Editing an antibody against a winged helix-turn-helix regulator

The target is a winged helix-turn-helix transcriptional regulator from Nonomuraea, possibly just one domain of the protein. The site spans the end of a helix, the strands that follow it and the neighboring loops, and it mixes charged side chains with nonpolar patches.

Target sequence: MDIDPDGIRAPYLQLADTLRARIETGEFPPGRKVPSQTQLEEESGLSRNTVKKALDVLKSEGLLITAPGRGLFVTGPDNTSPT

Starting antibody Fv: VH: QVQLVQSGAEVKKPGSSVKVSCKASGGTSGRFAIGWVRQAPGQGLEWVGSVSMYDGTANYARKFQGRVTITADKSSNIAYMELTSLRFEDTAVYYCARLWELVDDSGTVIIIANLDVWGQGTTVTVSS VL: QSALTQPPSASGSPGQSVTISCTGTYNNIGGYGFVSWYQQHAGKVPKLMIFEDDVRPSGVPDRFSGSKSGNTASLTVSGLQAEDEADYYCSSYDDSLDTLVFGGGTKLTVL

Predicted complex (target, then binder):
């Protein structure tokens, strides 16, 4: 995963962009699991807080949801059409 | 974007039944369920139950067990809530709302009740 | 009787902060039950303001924030505005009842 820590765009936004693109291309189908926060920390080299911020961006956009004790899951694509 | 449109207001007599519909439209590609929440005049929100729009599995809050039937017509994306043996205290606005339906790696279905999309509500008045 | 306890009312002046509590048990908030918060203006449908304890859906102002400690969740509204006057409900899944439960609601008044 290519995160530029010295780039203009904040690392958590770069991670969010990468994950959004993977969801939108169908790598993770709606209702299916995505890599865990721990896996994303390992893949990106970013801190736990930075990865959480990226995940919160996607959750606020309606693309991800947490099932307690089960992990992170893709929500449906109706988030690509505002309102 | 998902929209939920409900059937119109109903006036019913005690002892009768009401069936409210909720049509989901607008690009629902993931699995979802429809939940039902009611609100009596001047009162808070109360959970009634839900139905999977994928396999038709329904769940009911204990208070409504035996009087409510919640069904799904998957081909039309319409959910129905039928409440029987109506009483004056059943007078309320009945809302439908979307629940996400997730599937883990083992195939286990998980329902998440983040009620992010709501229908407009259906007023049911029970009056003699 | 609501399974989740909220104060029946709360108030604040414009520009102030108000915190609304929601207290449950280890079967819901204190366990695996994520908290959601809903805003309802008079005569309107409820609107999701917070989910997963502290996540804000896109379009909800950032002056709304959620937190949770033990069996108690909190909704904080900072920079209070007249339009924030509404009823606020918390919800959580209850493992014992195997159902979604709501708080009794809090009427927020902006003075």
């Amino acid at each position: 995963m290519d995160i530029d820590p010295d780039g203009i765009r904040a690392p958590y936004l770069q991670l969010a962009d990468t994950l959004r693109a993977r969801i939108e291309t169908g790598e993770f189908p709606p209702g299916r699991k995505v890599p865990s926060q721990t896996q994303l920390e390992e893949e990106s080299g970013l801190s736990r807080n930075t990865v959480k911020k990226a995940l919160d961006v996607l959750k606020s956009e309606g693309l991800l949801i947490t099932a307690p004790g089960r992990g992170l899951f893709v929500t449906g694509p109706d988030n690509t059409s505002p309102t | 974007q998902v929209q939920l449109v409900q059937s119109g207001a109903e006036v019913k007599k005690p002892g009768s039944s009401v069936k409210v519909s909720c049509k989901a439209s607008g690009g629902t590609s993931g699995r979802f369920a429809i939940g039902w929440v009611r609100q009596a005049p001047g009162q808070g929100l109360e959970w009634v139950g839900s139905v999977s729009m994928y396999d038709g599995t329904a769940n009911y809050a204990r208070k409504f067990q035996g009087r409510v039937t919640i069904t799904a017509d998957k081909s039309s994306n319409i959910a129905y809530m039928e409440l029987t043996s109506l009483r004056f205290e059943d007078t309320a606005v009945y809302y439908c709302a979307r629940l996400w339906e997730l599937v883990d790696d083992s195939g286990t279905v998980i329902i998440i009740a983040n009620l992010d999309v709501w229908g407009q509500g259906t007023t049911v008045t029970v009056s003699s | 009787q609501s399974a989740l306890t909220q104060p029946p009312s709360a108030s604040g002046s414009p520009g102030q902060s108000v915190t609304i509590s929601c207290t449950g048990t280890y079967n819901n908030i204190g366990g695996y039950g994520f908290v959601s918060w809903y805003q309802q203006h008079a005569g309107k449908v409820p609107k999701l303001m917070i989910f997963e304890d502290d996540v804000r859906p896109s379009g909800v102002p950032d002056r709304f924030s959620g937190s949770k400690s033990g069996n108690t969740a909190s909704l904080t509204v900072s920079g209070l505005q007249a339009e924030d006057e509404a009823d606020y409900y918390c919800s959580s899944y209850d493992d014992s009842l195997d159902t979604l439960v709501f708080g009794g609601g809090t009427k927020l008044t902006v003075l």

Residues are numbered sequentially along each chain, not by an antibody scheme. All structures are computed, and each change in binding reflects how a structure prediction model rates the interface, not a measurement.

At the start, heavy-chain CDR-H3 covers target I65, A67 and F73 and forms salt bridges with R70 and D78. Light-chain CDR-L1 rests on target P68, while CDR-L2 meets the helix bearing K52, K59 and S60.

The first mutant carries light-chain Y32D, replacing a CDR-L1 ring that packs on target P68. Predicted binding is stronger, and the edit is kept. The aspartate only grazes P68, and heavy-chain W100 loses contact with target G76, so the contacts do not explain the gain.

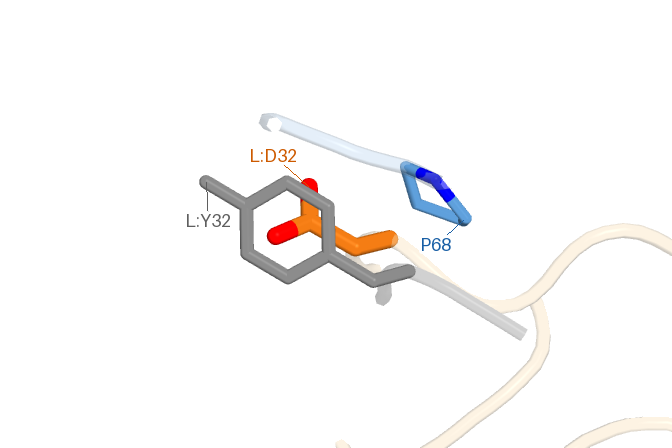
Light-chain Y32D beside target P68, with the old side chain gray, the new one orange and target residues blue. Dashes in these pictures mark polar contacts in a single prediction; the description keeps to bonds found in a majority of the models.

The next mutant combines heavy-chain N114L with light-chain F51Q, V55E and R56Y. Heavy-chain N114 lies against target I65, light-chain F51 and V55 pack on target K59, and light-chain R56 brushes target S60. The set is predicted to be severely damaging and is dropped. The model cannot place this antibody with confidence. Removing two nonpolar neighbors of the lysine's hydrocarbon stem is a plausible cause, though no edit is isolated.

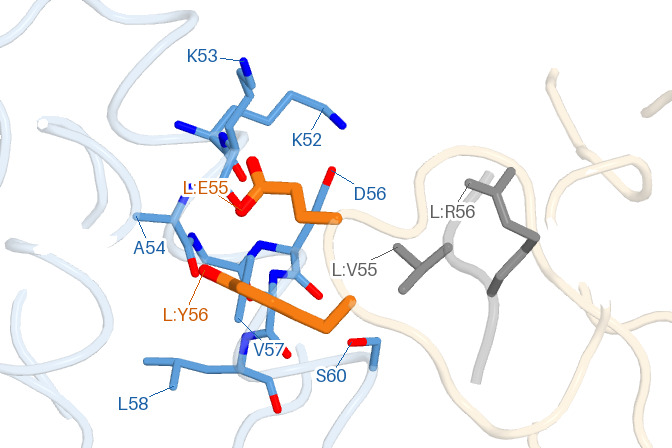
Light-chain R56Y and V55E, laid onto the earlier pose, near the target stretch from K52 to S60.

Heavy-chain S106D is paired with light-chain S58R. The first serine has no steady contact, and the second makes a backbone hydrogen bond with target S60. This mutant scores above the best design so far, and both edits are carried forward. Heavy-chain D106 forms a salt bridge with target R70; nearby, D104 and T108 now pack on that arginine, and D104 also pairs with target K33. Light-chain R58 keeps the backbone bond and reaches target E61. Both new charges complement their surroundings, so either or both may contribute.

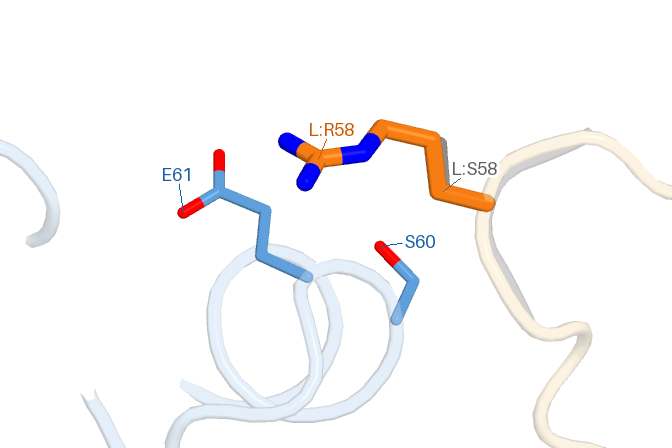
Light-chain S58R with target S60 and E61.

Heavy-chain E101L and light-chain D98N remove two acids, one barely reaching target G31 and the other without a steady partner. The pair is predicted to be harmless but brings no gain, and it is set aside. Neither new residue holds a contact, and the loss of two neighboring CDR-H3 contacts appears to cost little.

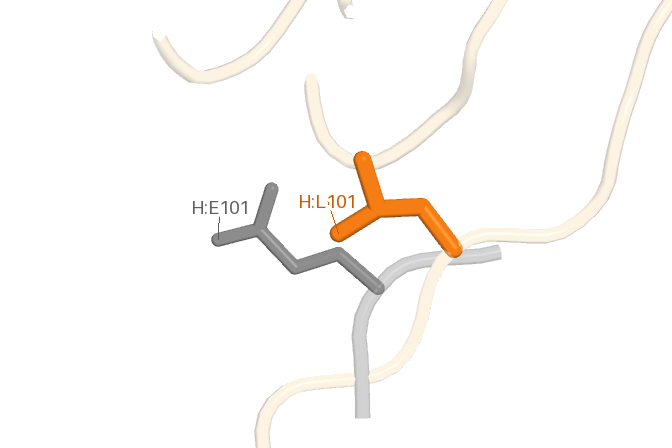
Heavy-chain E101L, with no target residue close enough to draw.

Heavy-chain I112V shortens a side chain resting on target I65 and A67, while light-chain G33N adds one where there is no steady contact. Predicted binding is about the same, so neither is adopted here. Valine covers the same nonpolar pair, suggesting that the extra carbon is dispensable, and the asparagine merely skims target P68.

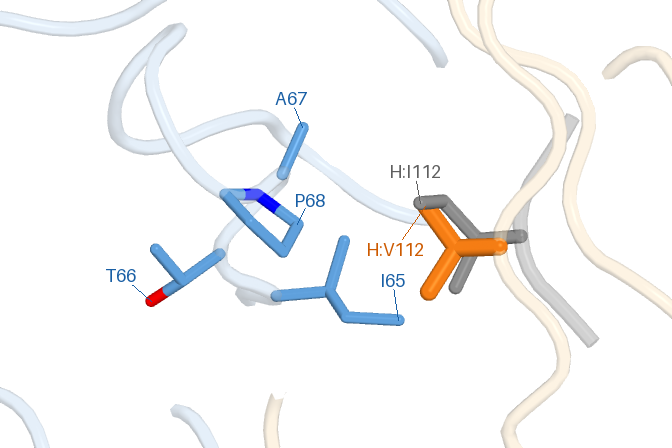
Heavy-chain I112V with target I65, T66, A67 and P68.

Heavy-chain G27N and D104S come next. G27 lightly touches target D78, whereas D104 pairs with target K33 and R70 and packs on R70 and F73. The mutant is predicted to impair binding and is discarded. N27 gains packing on target P77 and D78, but S104 scarcely reaches R70, and heavy-chain V103 loses its hydrogen bonds to target G31 and R32. The likelier cause is the loss of an acid that serves two basic residues.

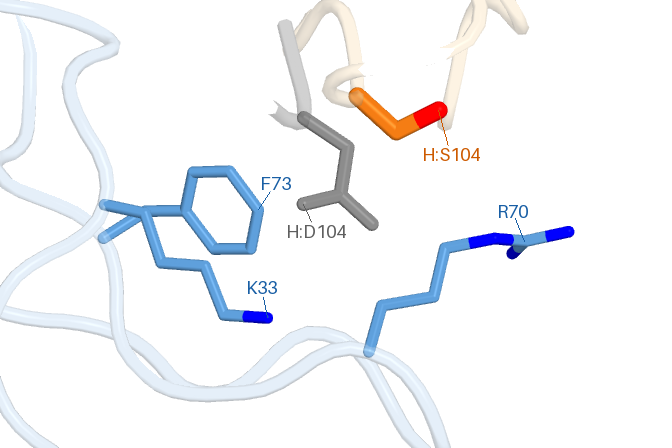
Heavy-chain D104S with target K33, R70 and F73.

Another mutant joins heavy-chain G27N, S29L and D106Y with light-chain D32Y. Heavy-chain G27 and S29 graze the target loop around D78, D106 pairs with target R70, and light-chain D32 grazes target P68. It scores far below the best design so far and is dropped. Heavy-chain N27 and L29 pack on target P77, and light-chain Y32 returns to P68, but the salt bridges from heavy-chain 106 to R70 and 104 to K33 vanish. Added packing seems not to repay the lost charge pairs, and reversing the earlier light-chain gain probably adds to the cost.

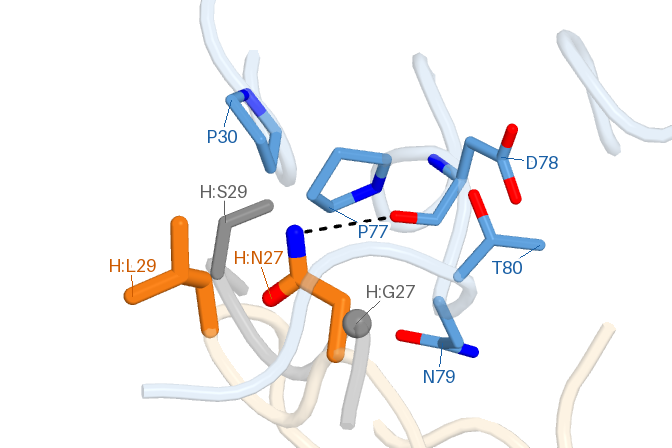
Heavy-chain G27N and S29L near target P30 and P77 to T80.

Heavy-chain L102V, I112V and N114T are tried with light-chain G33N. L102 packs on target G31, I65 and F73, I112 lies on I65 and A67, N114 just reaches I65, and light-chain G33 has no steady partner. The combination is predicted to be advantageous, and all four edits are kept. V102 retains G31 and F73 but leaves I65, V112 keeps its partners, T114 has none, and light-chain N33 brushes P68. Meanwhile heavy-chain G27 and T28 gain hydrogen bonds to the backbone of target N79 and G76. Smaller CDR-H3 side chains may let the heavy chain settle differently. Since I112V with G33N was neutral earlier, L102V or N114T probably matters, alone or in combination.

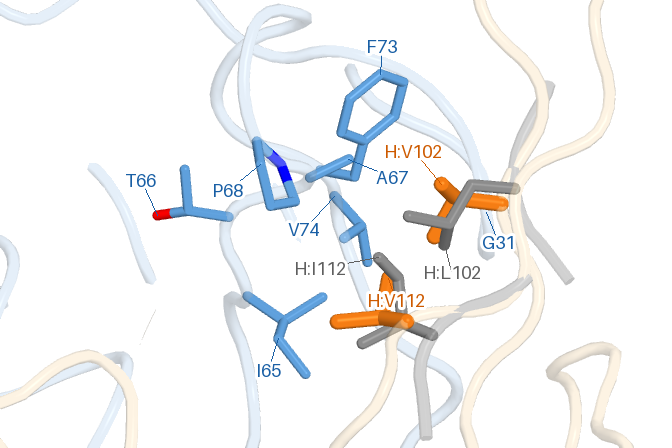
Heavy-chain L102V and I112V with target residues including G31, I65, A67 and F73.

Heavy-chain S29R and G30L enlarge two CDR-H1 residues. S29 packs on target P30 and bonds to the backbone of P77, while G30 skims P30, T75 and G76. Predicted binding hardly moves, and the edits are left out. L30 packs on P30 and T75, but the backbone bonds made by heavy-chain positions 27 to 29 disappear, in what looks like an even trade.

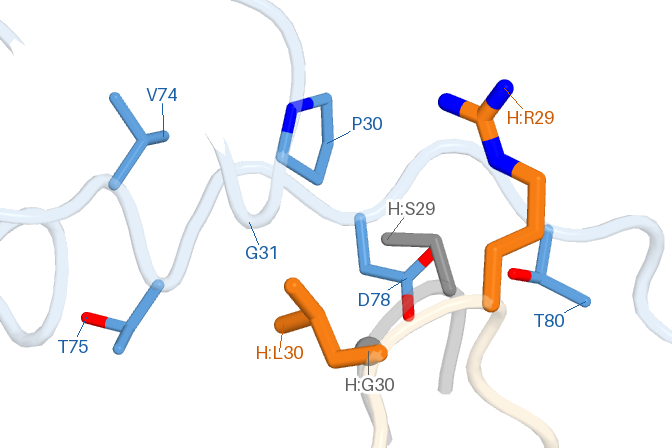
Heavy-chain S29R and G30L near target P30, T75 and D78, with the old binder laid onto the new pose.

Light-chain R58N replaces an arginine that bonds to the backbone of target S60 and now also forms a salt bridge with E61. The edit is predicted to be tolerated, without a gain that would carry it forward. Asparagine keeps the backbone bond and packs on S60, and light-chain R56 adds a hydrogen bond there. The E61 salt bridge therefore appears replaceable.

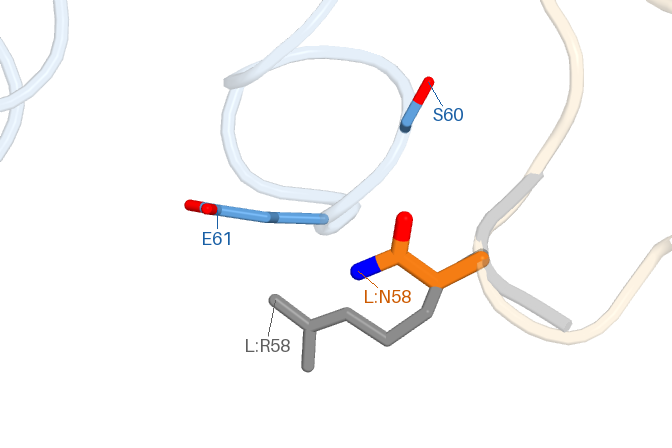
Light-chain R58N with target S60 and E61.

Heavy-chain V102L and V112I are combined with light-chain D54S and R58S. The valines cover target G31, F73, I65 and A67, D54 pairs with target K52 while lying near the like-charged D56, and R58 engages target S60 and E61. Predicted binding is weaker, and the mutant is discarded. The larger heavy-chain residues keep their partners, with L102 regaining I65, but both light-chain salt bridges go, as does the bond from heavy-chain T28 to target G76. Lost charge pairs, added bulk or both could be responsible.

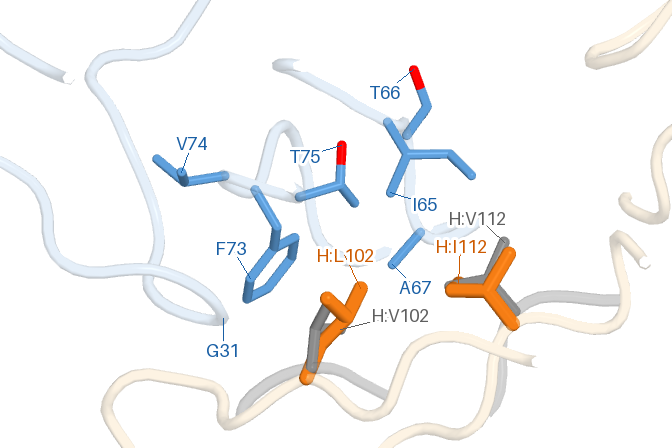
Heavy-chain V102L and V112I with target residues including G31, I65, A67 and F73.

Heavy-chain G27A adds a methyl group to a residue whose backbone bonds to target N79. It scores level with the best design so far and is not retained. Alanine loses that bond and only brushes target P77 and D78, so the bond seems to contribute little.

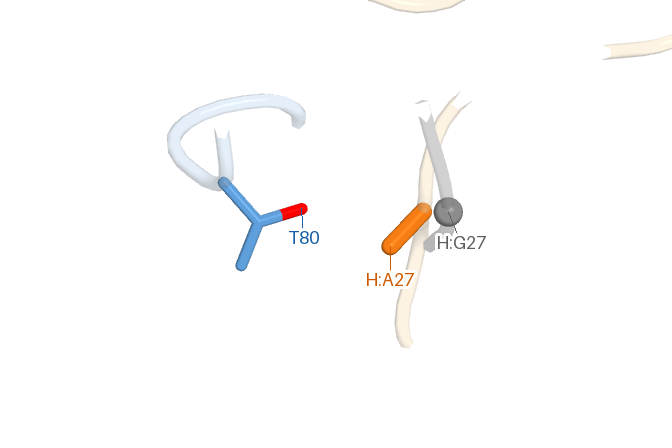
Heavy-chain G27A near target T80.

Light-chain E52V changes a CDR-L2 glutamate that packs on target K59 and T66, forms a salt bridge with K59, and hydrogen-bonds to the side chain and backbone of T66. This single edit is predicted to be very harmful and is rejected. No reliable pose emerges. Valine is shorter and has neither charge nor acceptor atoms, so it presumably cannot link the target's helix and strand as the carboxylate does.

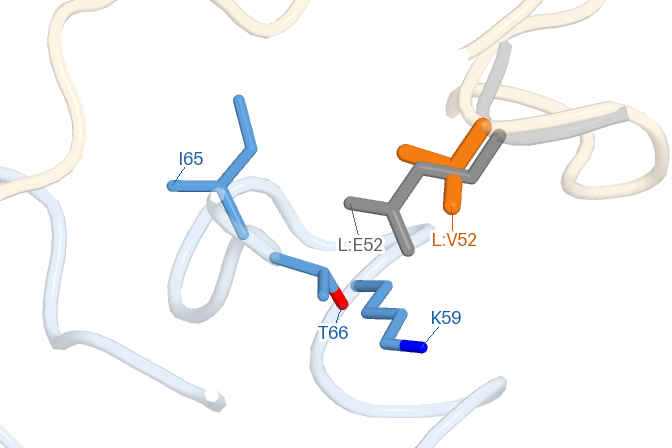
Light-chain E52V, laid onto the earlier pose, with target K59, I65 and T66.

Light-chain P57N replaces a proline in glancing contact with target S60. The prediction is essentially unchanged, and proline stays. Asparagine is equally peripheral, and its neighbors gain hydrogen bonds to target S60 and E61 while heavy-chain G27 loses its bond to N79.

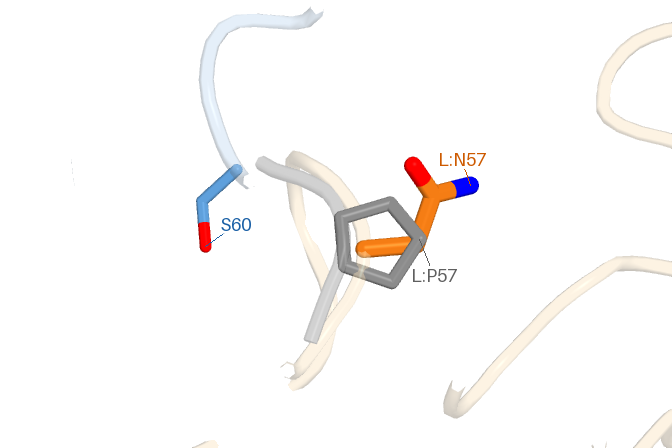
Light-chain P57N beside target S60.

Heavy-chain T28L removes a hydroxyl from a residue that hydrogen-bonds to the backbone of target G76. It is predicted to be harmless, with no advantage, and is set aside. Leucine finds no steady contact, again suggesting that individual CDR-H1 bonds are dispensable.

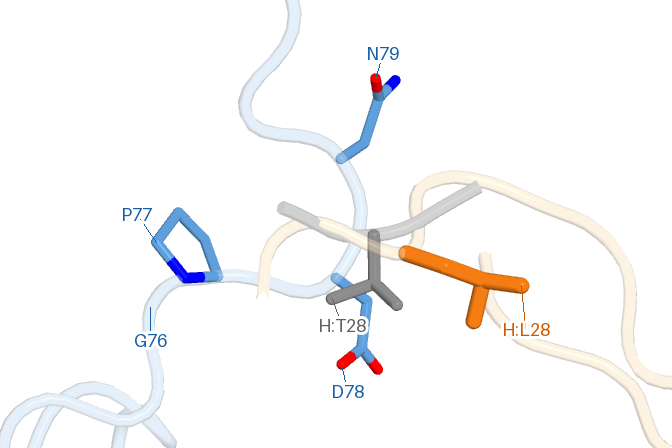
Heavy-chain T28L near target G76 to N79.

Light-chain F34L alters a ring lying on target T66 and P68. Predicted binding holds steady, and phenylalanine remains. Leucine packs on the same two residues, so nonpolar cover seems sufficient without aromaticity.

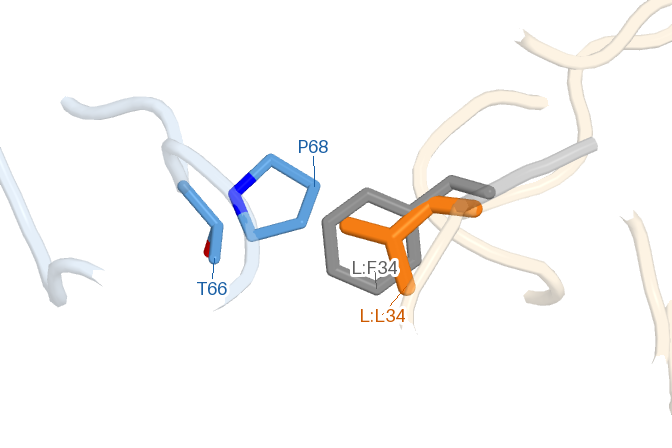
Light-chain F34L with target T66 and P68.

Heavy-chain R31Y, at a position with no steady contact, accompanies light-chain R58S, at the position engaging target S60 and E61. The pair is predicted to impair binding and is dropped. Y31 also finds no partner, and S58 retains only the backbone bond to S60. Because asparagine was tolerated at 58, the lost salt bridge alone is a poor explanation. Serine may be too small to supply substitute packing, or R31Y may act indirectly.

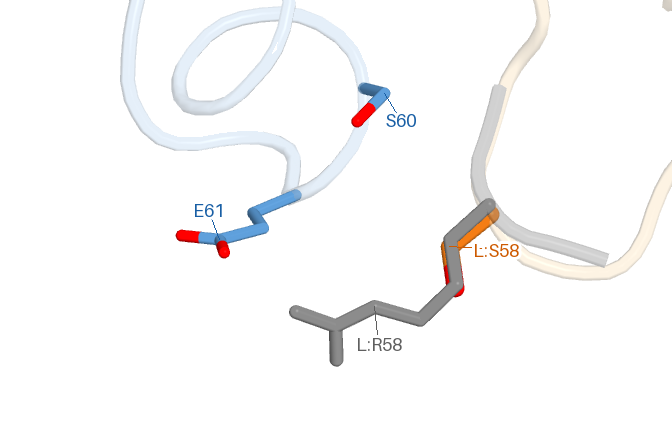
Light-chain R58S with target S60 and E61.

Heavy-chain V102L and D106S change the valine on target G31 and F73 and the aspartate paired with target R70. The mutant scores below the best design so far and is not kept. Leucine trades G31 for I65, serine has no steady contact, and heavy-chain D104 loses its salt bridge with target K33. That bridge also vanished with D106Y, suggesting that D106 helps position the acidic loop, although the leucine may share the blame.

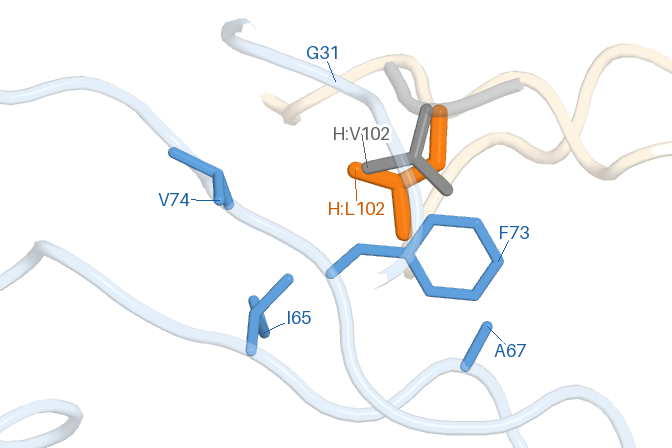
Heavy-chain V102L with target G31, I65, A67, F73 and V74.

The best design overall carries heavy-chain L102V, S106D, I112V and N114T with light-chain Y32D, G33N and S58R. It has a confidently modelled interface and is predicted to bind far better than the starting antibody.

Final sequence: VH: QVQLVQSGAEVKKPGSSVKVSCKASGGTSGRFAIGWVRQAPGQGLEWVGSVSMYDGTANYARKFQGRVTITADKSSNIAYMELTSLRFEDTAVYYCARLWEVVDDDGTVIIVATLDVWGQGTTVTVSS VL: QSALTQPPSASGSPGQSVTISCTGTYNNIGGDNFVSWYQQHAGKVPKLMIFEDDVRPRGVPDRFSGSKSGNTASLTVSGLQAEDEADYYCSSYDDSLDTLVFGGGTKLTVL

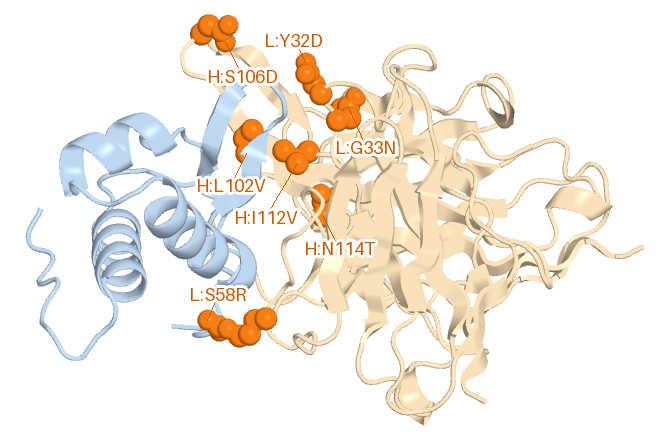
The final complex, with the target pale blue, the binder pale orange and side chains that differ from the start as orange spheres.

The predictions favor a binder that meets this target's basic residues with well-placed acids. The clearest case is light-chain E52, which bridges target K59 and T66 and is flanked by nonpolar F51 and V55. Heavy-chain D104 and D106 serve target K33 and R70, although their value is inferred from combined edits. Light-chain D54 on target K52 and heavy-chain R98 on target D78 add charge pairs whose separate worth is untested.

Between these, the predictions favor compact nonpolar residues at heavy-chain 102 and 112 over target F73, I65 and A67. Phenylalanine or leucine suits light-chain 34, aspartate is preferred to tyrosine at light-chain 32, and arginine or asparagine suits light-chain 58. CDR-H1 positions 27 to 30 appear permissive. The changes to avoid are removing the interface acids, stripping the nonpolar cover from target K59, and returning to serine at light-chain 58 or leucine at heavy-chain 102, though only the loss of light-chain E52 is predicted to be damaging in isolation.